Interviewer: The target is an archaeal YjbQ family protein, and the binder is a 65-residue minibinder.

Target sequence: MRVYVKELSVSTKSRRDLVNITSLVEDAVRESGVSDGIALAFVAHATAALFANEDEPNLRRDYMALFERLVPQDGRYEHNKIDDNGDAHLLSALLKQHYIFPVKGGRLVRGTWQELFLAEFDGPRLRRITVVVMGDGGRS

Starting design: GHHYSEEEFEEMAEEMMEMAREAIEEFLAERGDDDDEDDEEYFERFMEAFREAVAVHIDQLRRNQ

Predicted starting complex, target first:
Amino acid sequence: MRVYVKELSVSTKSRRDLVNITSLVEDAVRESGVSDGIALAFVAHATAALFANEDEPNLRRDYMALFERLVPQDGRYEHNKIDDNGDAHLLSALLKQHYIFPVKGGRLVRGTWQELFLAEFDGPRLRRITVVVMGDGGRS
Amino acid sequence: GHHYSEEEFEEMAEEMMEMAREAIEEFLAERGDDDDEDDEEYFERFMEAFREAVAVHIDQLRRNQ
């Protein structure tokens, strides 16, 4: 049994942005030497989130349109009495700040179309994502 | 083959949680940088998320026996 911790640094490009981080998490799994176990991706930011779904250009537009319909950027939020990012906090609260993958054969166990996104709601920023990989490897 | 008892699964889960605790505490100590977030709150949120990950792993082991 071994544990590996890696911090990813991801630069986001706009106020709202989607960054496919699947390959970065796969890299962490490879670096860990774990063949069978789990991988956890975790963000501590209250204005960002993680979610897993298909990375397809039209669907990316649909995700962004859904976020705008649910929580418009120009909406009236009580938090904006002290900041300018009430929408970002609400979107982050609707989603998750972690995601879990099984690891098998030194790879993430995921659907063929399943990609992991970092969702930025208050960018552009440098975002930190903690990846923890734990399990068995190397000797089996 | 050999079946794991529920006690053995509990021991595995406890070991995984302890190893993660030690690794995260060391990571936070080495990081040293201030961010917008309290290290204790970060640690608590992380350990809660990791407990979920352990449960997923144990469930998969249980189903495969």
């Amino acid at each position: 049994m071994r544990v590996y911790v890696k911090e990813l640094s991801v630069s986001t490009k706009s106020r709202r942005d989607l960054v496919n981080i699947t390959s970065l998490v796969e890299d962490a799994v490879r670096e860990s030497g774990v063949s069978d176990g789990i991988a956890l991706a975790f963000v501590a930011h209250a204005t960002a989130a993680l979610f897993a779904n298909e990375d397809e250009p039209n669907l990316r537009r649909d995700y962004m349109a859904l976020f705008e319909r649910l929580v418009p950027q120009d909406g009236r939020y009580e938090h904006n009495k002290i900041d300018d990012n009430g929408d970002a906090h609400l979107l982050s609260a609707l989603l998750k700040q972690h995601y879990i993958f099984p690891v098998k054969g030194g790879r993430l166990v995921r659907g063929t179309w399943q990609e992991l996104f970092l969702a930025e709601f208050d960018g552009p920023r440098l975002r930190r994502i903690t990846v923890v990989v734990m399990g068995d490897g190397g000797r089996s | 083959g050999h079946h794991y008892s529920e006690e053995e699964f509990e021991e595995m889960a406890e070991e995984m949680m302890e190893m993660a605790r030690e690794a995260i505490e060391e990571f936070l100590a080495e990081r040293g940088d201030d961010d917008d977030e309290d290290d204790e709150e970060y640690f608590e949120r992380f350990m809660e998320a990791f407990r979920e990950a352990v449960a997923v792993h144990i469930d998969q082991l249980r189903r495969n026996q």

How does the starting design sit?

Designer: It lays two helices across the target's strands. On the first helix, M16, M19, A23 and F27 follow the target's N-terminal stretch from M1 to E7. On the second, Y42, F46, A49, F50 and A53 cover a largely hydrophobic patch that includes the target's I38, L40, F42, I100, V132 and M134. The connecting loop is rich in acidic residues. All structures and effects here come from a prediction model's assessment of the interface, and none is confirmed by experiment.

Interviewer: What happens with R to S at position 31, together with D to R at position 35?

Designer: That variant scores far below the starting design. The binder's R31 forms a salt bridge with the target's E7, though it also lies near the positive R128, while D35 in the loop has no steady partner. The variant has no reliable placement on the target. Losing the salt bridge is a plausible cause, but the two mutations can't be separated.

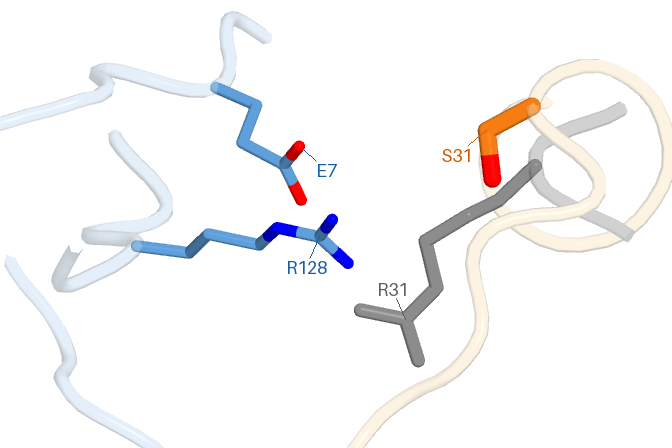
R to S at position 31 beside the target's E7 and R128, with the old side chain gray, the new one orange and target residues blue. These views use one predicted model apiece and draw its polar contacts as dashes; the discussion ignores those that don't recur across predictions.

Interviewer: And F to W at position 27, in the first helix?

Designer: It scores far below the start. F27 rests against the target's V5 and E7, and with tryptophan the model can't settle on a bound arrangement. The larger double ring may fit this spot poorly.

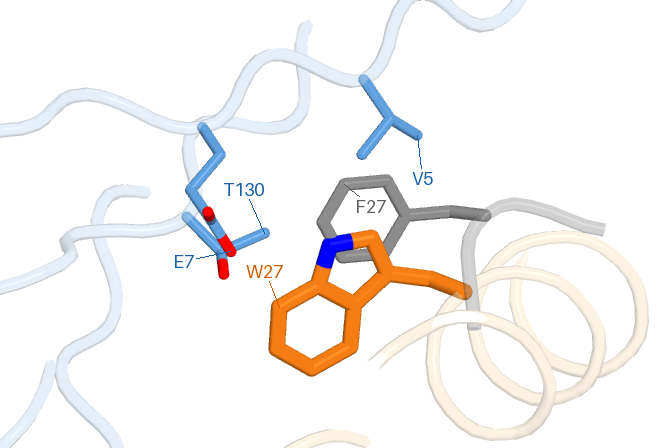
F to W at position 27, with the target's V5, E7 and T130.

Interviewer: How does M to W at position 16 fare?

Designer: Below the starting design. The binder's M16 lies against the target's M1 and M134, and the variant's placement is uncertain. A flexible methionine can mold itself to such neighbors, which a rigid ring may be unable to do.

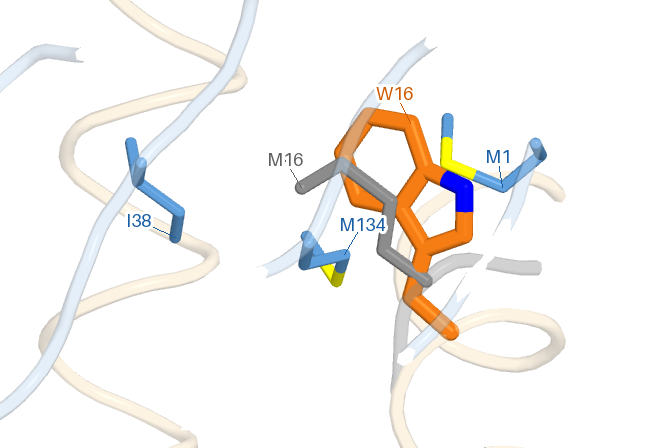
M to W at position 16, near the target's M1, I38 and M134.

Interviewer: What about D to R at position 33, in the loop?

Designer: This scores below the start. D33 has no lasting contact with the target, yet the variant can't be placed with confidence. Reversing the charge might disturb the loop, but the contacts give no explanation.

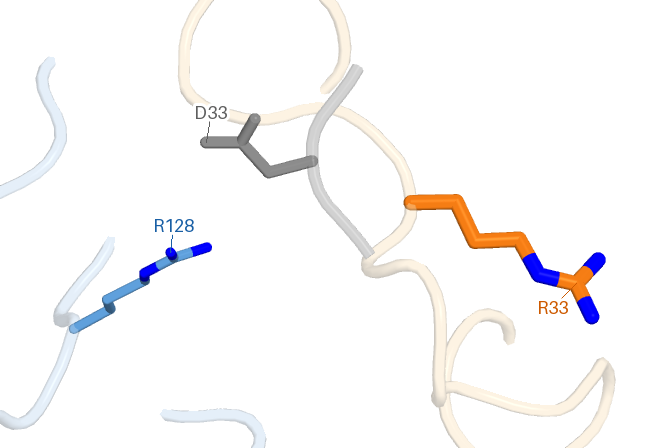
D to R at position 33 with the target's R128, the variant laid onto the earlier design's pose.

Interviewer: Suppose A to I at position 23 comes with H to N at position 57.

Designer: The pair scores below the start. The binder's A23 meets the target's V3, and H57 lies on its G37 and I38. No dependable pose emerges. Isoleucine could crowd a close fit, or asparagine could cover less surface than the ring; either might be responsible.

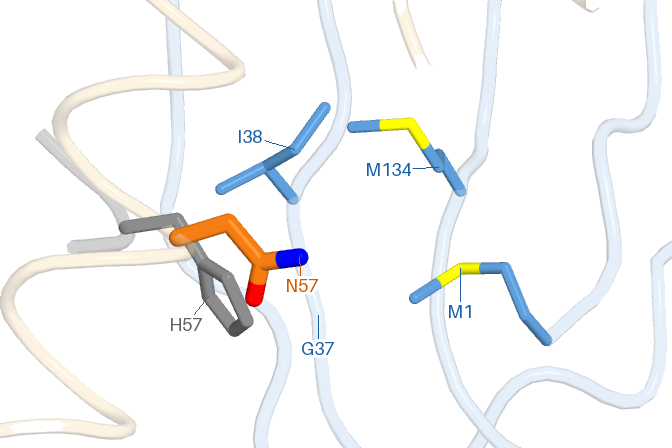
H to N at position 57, with the target's M1, G37, I38 and M134.

Interviewer: What of F to M at position 27 plus Y to L at position 42?

Designer: Together they score below the start. Both remove aromatic rings: F27 from the target's V5 and E7, and Y42 from its F42 and A44. Leucine also can't make the tyrosine's hydrogen bond to the target's T130. The new pose is too uncertain to read, and neither mutation can be singled out.

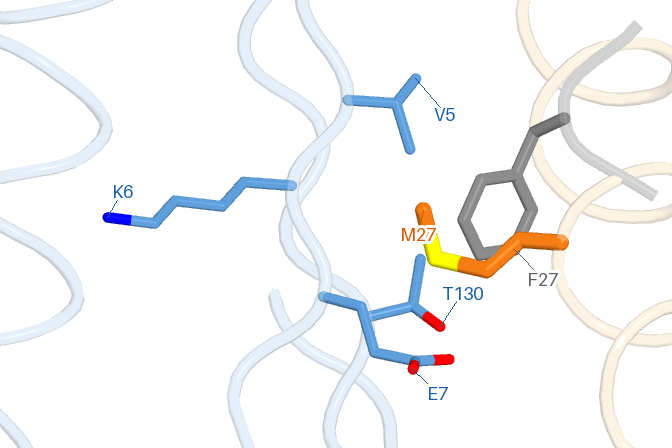
F to M at position 27, beside the target's V5, K6, E7 and T130.

Interviewer: How about M to F at position 19?

Designer: That scores below the starting design. M19 touches the target's M1 and R2, whereas the phenylalanine variant finds no clear position. Both residues are hydrophobic, so shape or flexibility probably matters here.

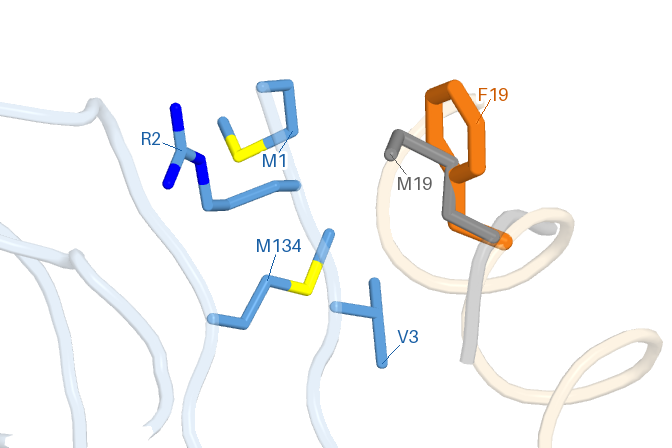
M to F at position 19, with the target's M1, R2, V3 and M134.

Interviewer: What does I to L at position 24 do?

Designer: It scores below the start. The binder's I24 only grazes the target's V5, T130 and V132, yet moving its branch point leaves the pose in doubt. Such light contacts hardly explain that, though packing between the binder's helices might.

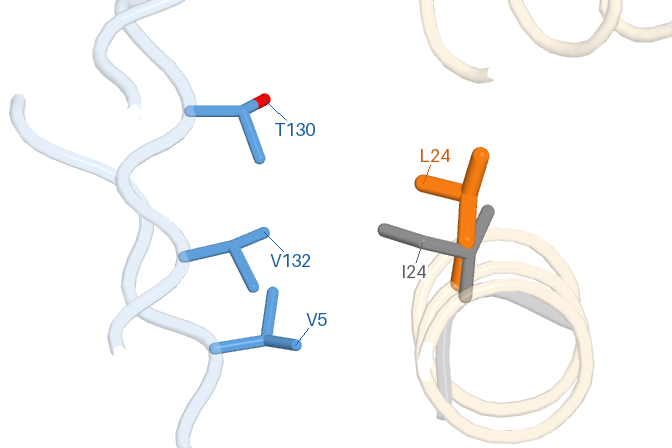
I to L at position 24, near the target's V5, T130 and V132.

Interviewer: And I to D at position 24, combined with F to L at position 46?

Designer: The combination scores far below the start, which remains the working design. F46 sits on the target's L40, F42 and V132, and I24 borders the same patch. The variant has no trustworthy pose. A charge beside a hydrophobic surface is usually costly, so aspartate is suspect, but leucine may contribute too.

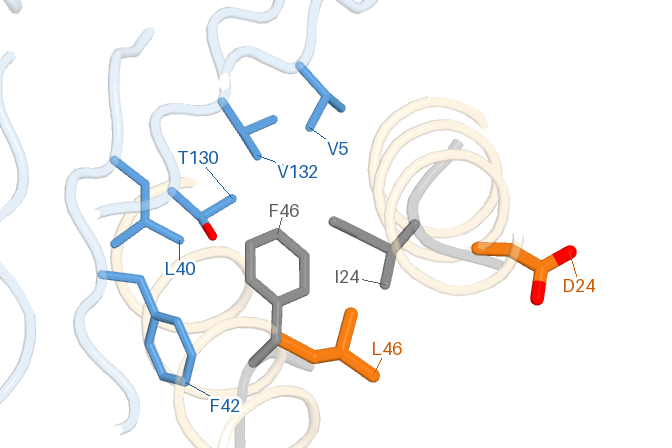
F to L at position 46 and I to D at position 24, laid onto the earlier design's pose, with the target's V5, L40, F42, T130 and V132.

Interviewer: What comes of E to N at position 37?

Designer: It scores far below the working design. The binder's E37 reaches from the loop to the target's A44, and with asparagine the placement becomes unreliable. The side chain is shorter and uncharged, but that modest contact doesn't account for so large a drop.

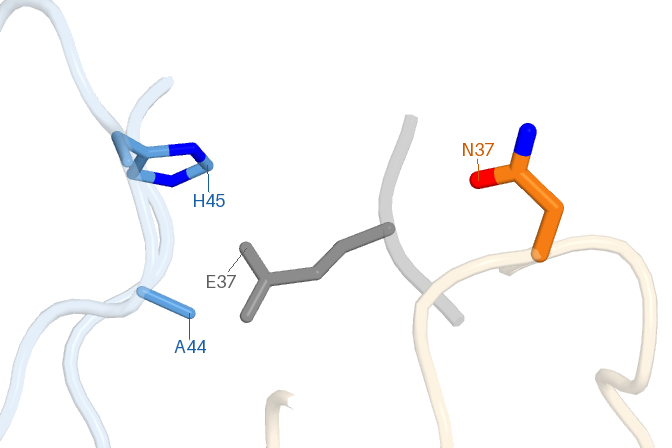
E to N at position 37, laid onto the earlier design's pose, with the target's A44 and H45.

Interviewer: What about H to Y at position 57, in the second helix?

Designer: This variant scores above the start and becomes the working design. Tyrosine lies on the target's G37 and I38, as histidine does, and the binder's A49 gains contact with the target's F42. Glycine leaves the backbone exposed, and a broader ring may cover that surface better.

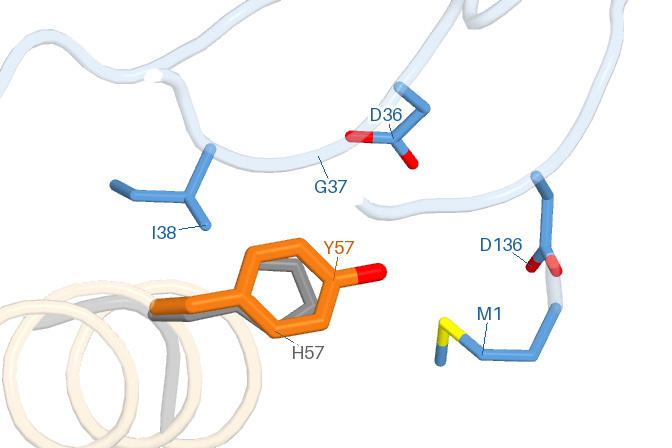
H to Y at position 57, with the target's M1, D36, G37, I38 and D136.

Interviewer: With Y57 in place, how does F to I at position 46 do?

Designer: It scores above the working design, so I46 is carried forward too. Phenylalanine touches the target's L40, F42 and V132; isoleucine keeps F42 and reaches T130 in place of the others. The binder's I24 now packs against the target's V132. A more compact hydrophobic residue seems to let its neighbor settle onto the strands.

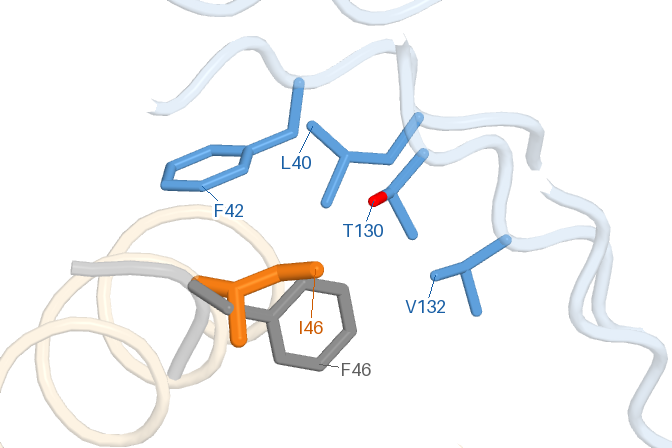
F to I at position 46, among the target's L40, F42, T130 and V132.

Interviewer: What happens with F to Y at position 27 and R to F at position 45?

Designer: They score far below the working design. F27 lies on the target's V5 and E7, and R45 against its F42; the variant has no convincing pose. The added hydroxyl or the loss of the long, charged arginine could be to blame. No replacement for F27 has helped, although only tryptophan appears on its own.

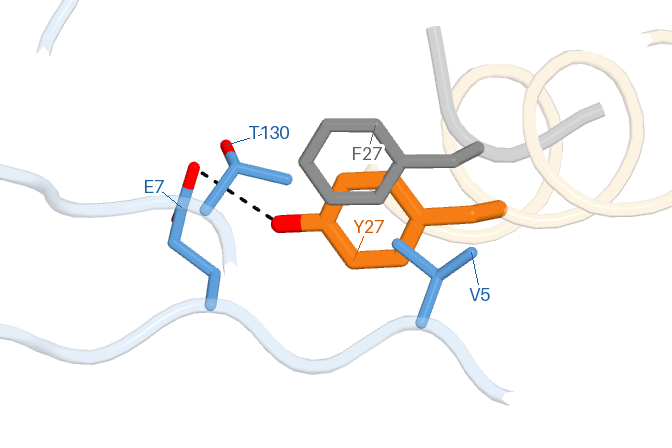
F to Y at position 27, with the target's V5, E7 and T130.

Interviewer: And A to P at position 49?

Designer: Proline scores far below the working design. It touches the same target residues as alanine: L40, F42 and H98. Elsewhere, though, the binder's I24 loses the target's V132, Y42 loses F42 and V56 loses I100, while M19 gains M134. Proline lacks the backbone NH a helix needs, so it probably distorts the second helix and shifts other side chains.

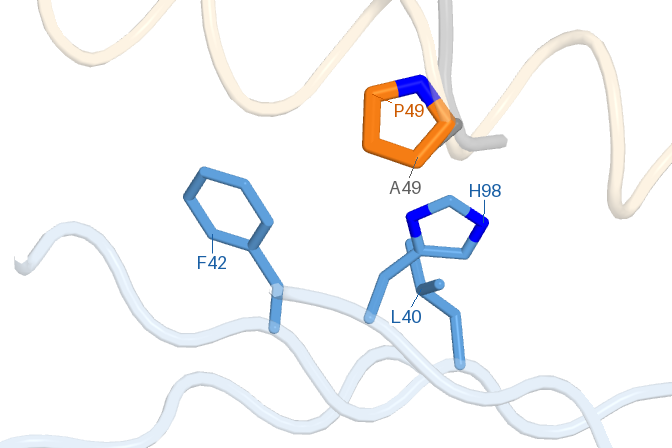
A to P at position 49, facing the target's L40, F42 and H98.

Interviewer: How does I to V at position 46 compare?

Designer: It scores far below the working design. Valine keeps the target's F42 but no longer reaches T130, and the binder's V56 loses the target's I38. With isoleucine ahead of both phenylalanine and valine, this spot appears to need a closely matched size and shape.

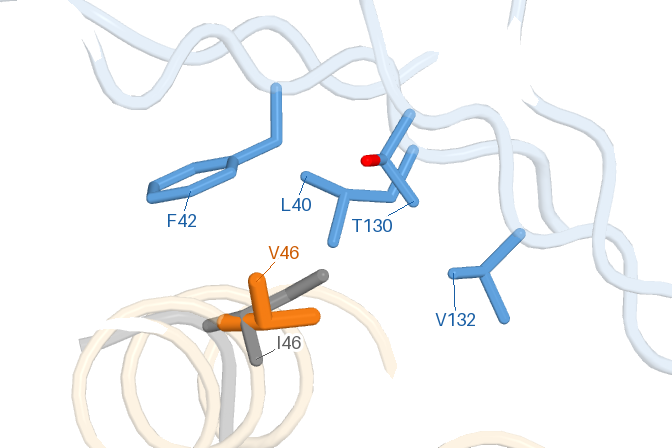
I to V at position 46, with the target's L40, F42, T130 and V132.

Interviewer: What about D to N at position 34, in the loop?

Designer: That scores below the working design. Neither residue keeps a steady contact with the target, so the interface offers no direct reason. The loop's charge or conformation may matter indirectly.

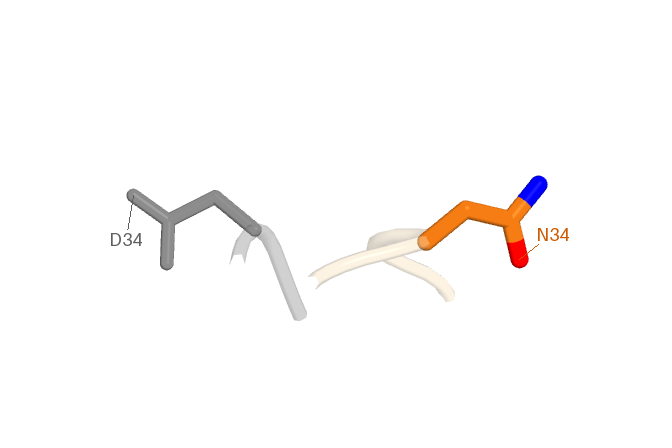
D to N at position 34, the old binder laid onto the new pose, with no target residue close enough to draw.

Interviewer: And A to G at position 49?

Designer: Glycine scores far below the working design. It removes the methyl group that meets the target's L40, F42 and H98, and the model can't place the variant securely. Like proline, glycine is a poor helix former, so alanine probably supplies both a snug fit and a stable helix.

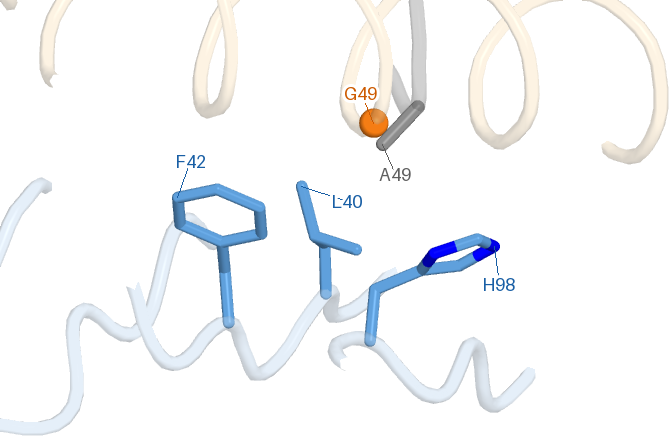
A to G at position 49, beside the target's L40, F42 and H98.

Interviewer: What of F to M at position 50, along with R to A at position 63?

Designer: This variant scores above the working design and replaces it. F50 touches the target's I38, L40, V132 and M134. Methionine keeps L40 and V132, and the binder's M19 gains the target's M134. Position 63 has no steady contact before or after. The flexible methionine may ease the packing, but alanine could help the helix or the charge balance, so the credit belongs to the pair.

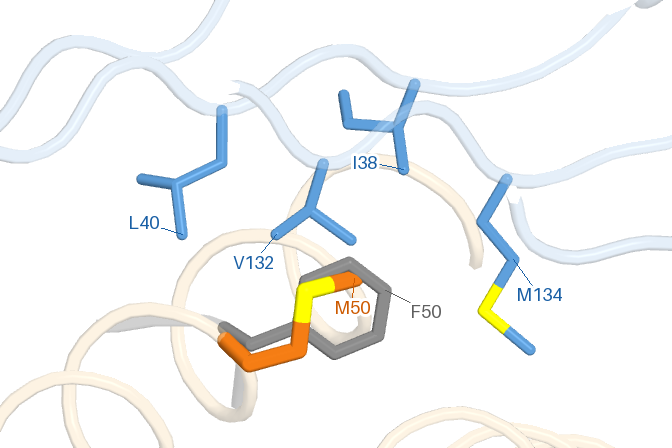
F to M at position 50, with the target's I38, L40, V132 and M134.

Interviewer: How does M to E at position 19 fare?

Designer: It scores far below the working design, and the binder shifts. M19 lies on the target's M1, R2, V3 and M134. Glutamate ends up elsewhere, with a salt bridge to the target's K96, a hydrogen bond to H98 and contact with I100. The binder's R45 loses its packing and backbone hydrogen bond at the target's A44, and E52 loses I100. The original, mostly hydrophobic site probably can't accommodate a charge, and the new polar contacts don't compensate.

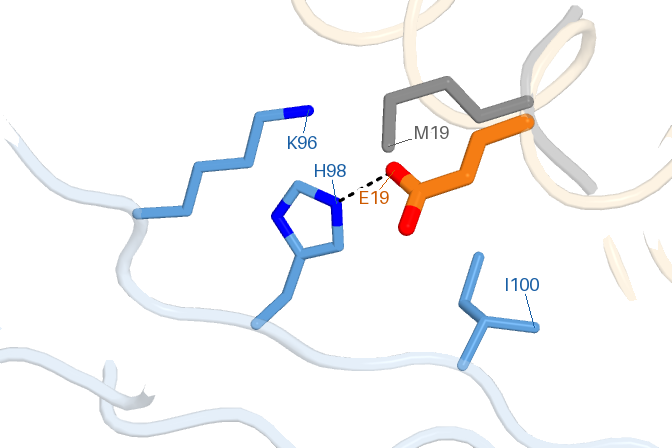
M to E at position 19, the old binder laid onto the new pose, with the target's K96, H98 and I100.

Interviewer: Which design comes out best overall?

Designer: The one carrying H to Y at position 57, F to I at position 46, F to M at position 50 and R to A at position 63. It scores far above the start, and its predicted interface is confident.

Final design: GHHYSEEEFEEMAEEMMEMAREAIEEFLAERGDDDDEDDEEYFERIMEAMREAVAVYIDQLRANQ

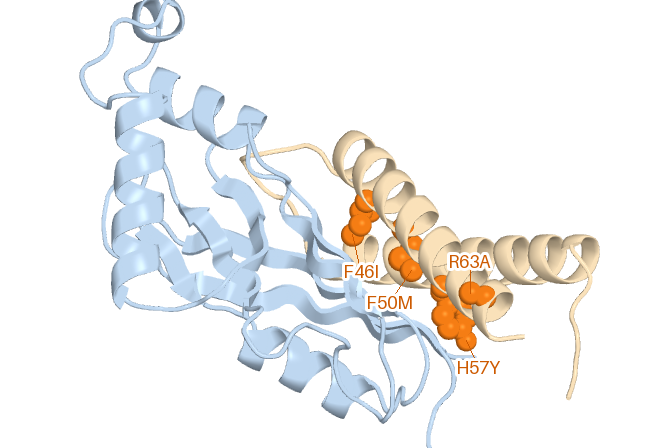
The final complex, with the target pale blue, the binder pale orange and side chains that differ from the start as orange spheres.

Interviewer: So what does this target want from a binder?

Designer: The predictions favor well-fitted hydrophobic side chains over the target's strands. On the binder's first helix, that means flexible methionines at 16 and 19 by the target's M1 and M134, alanine at 23 against V3, and phenylalanine at 27 over V5 and E7. On the second, it means isoleucine at 46 against the target's F42 and T130, alanine at 49 facing L40 and H98, methionine at 50 over L40 and V132 (seen only with A63), and tyrosine at 57 over G37. The binder's A53 and V56 cover the target's I38 and I100.

The best design also keeps its polar links: the binder's R31 to the target's E7, Y42 to T130, R45 to the A44 backbone and E52 to H98, though none is tested alone. The predictions disfavor bulkier rings at 16, 19 and 27, a negative charge at 19, leucine at 24, valine at 46, and proline or glycine at 49. They also favor keeping the loop's acidic residues, even those that make no steady contact with the target.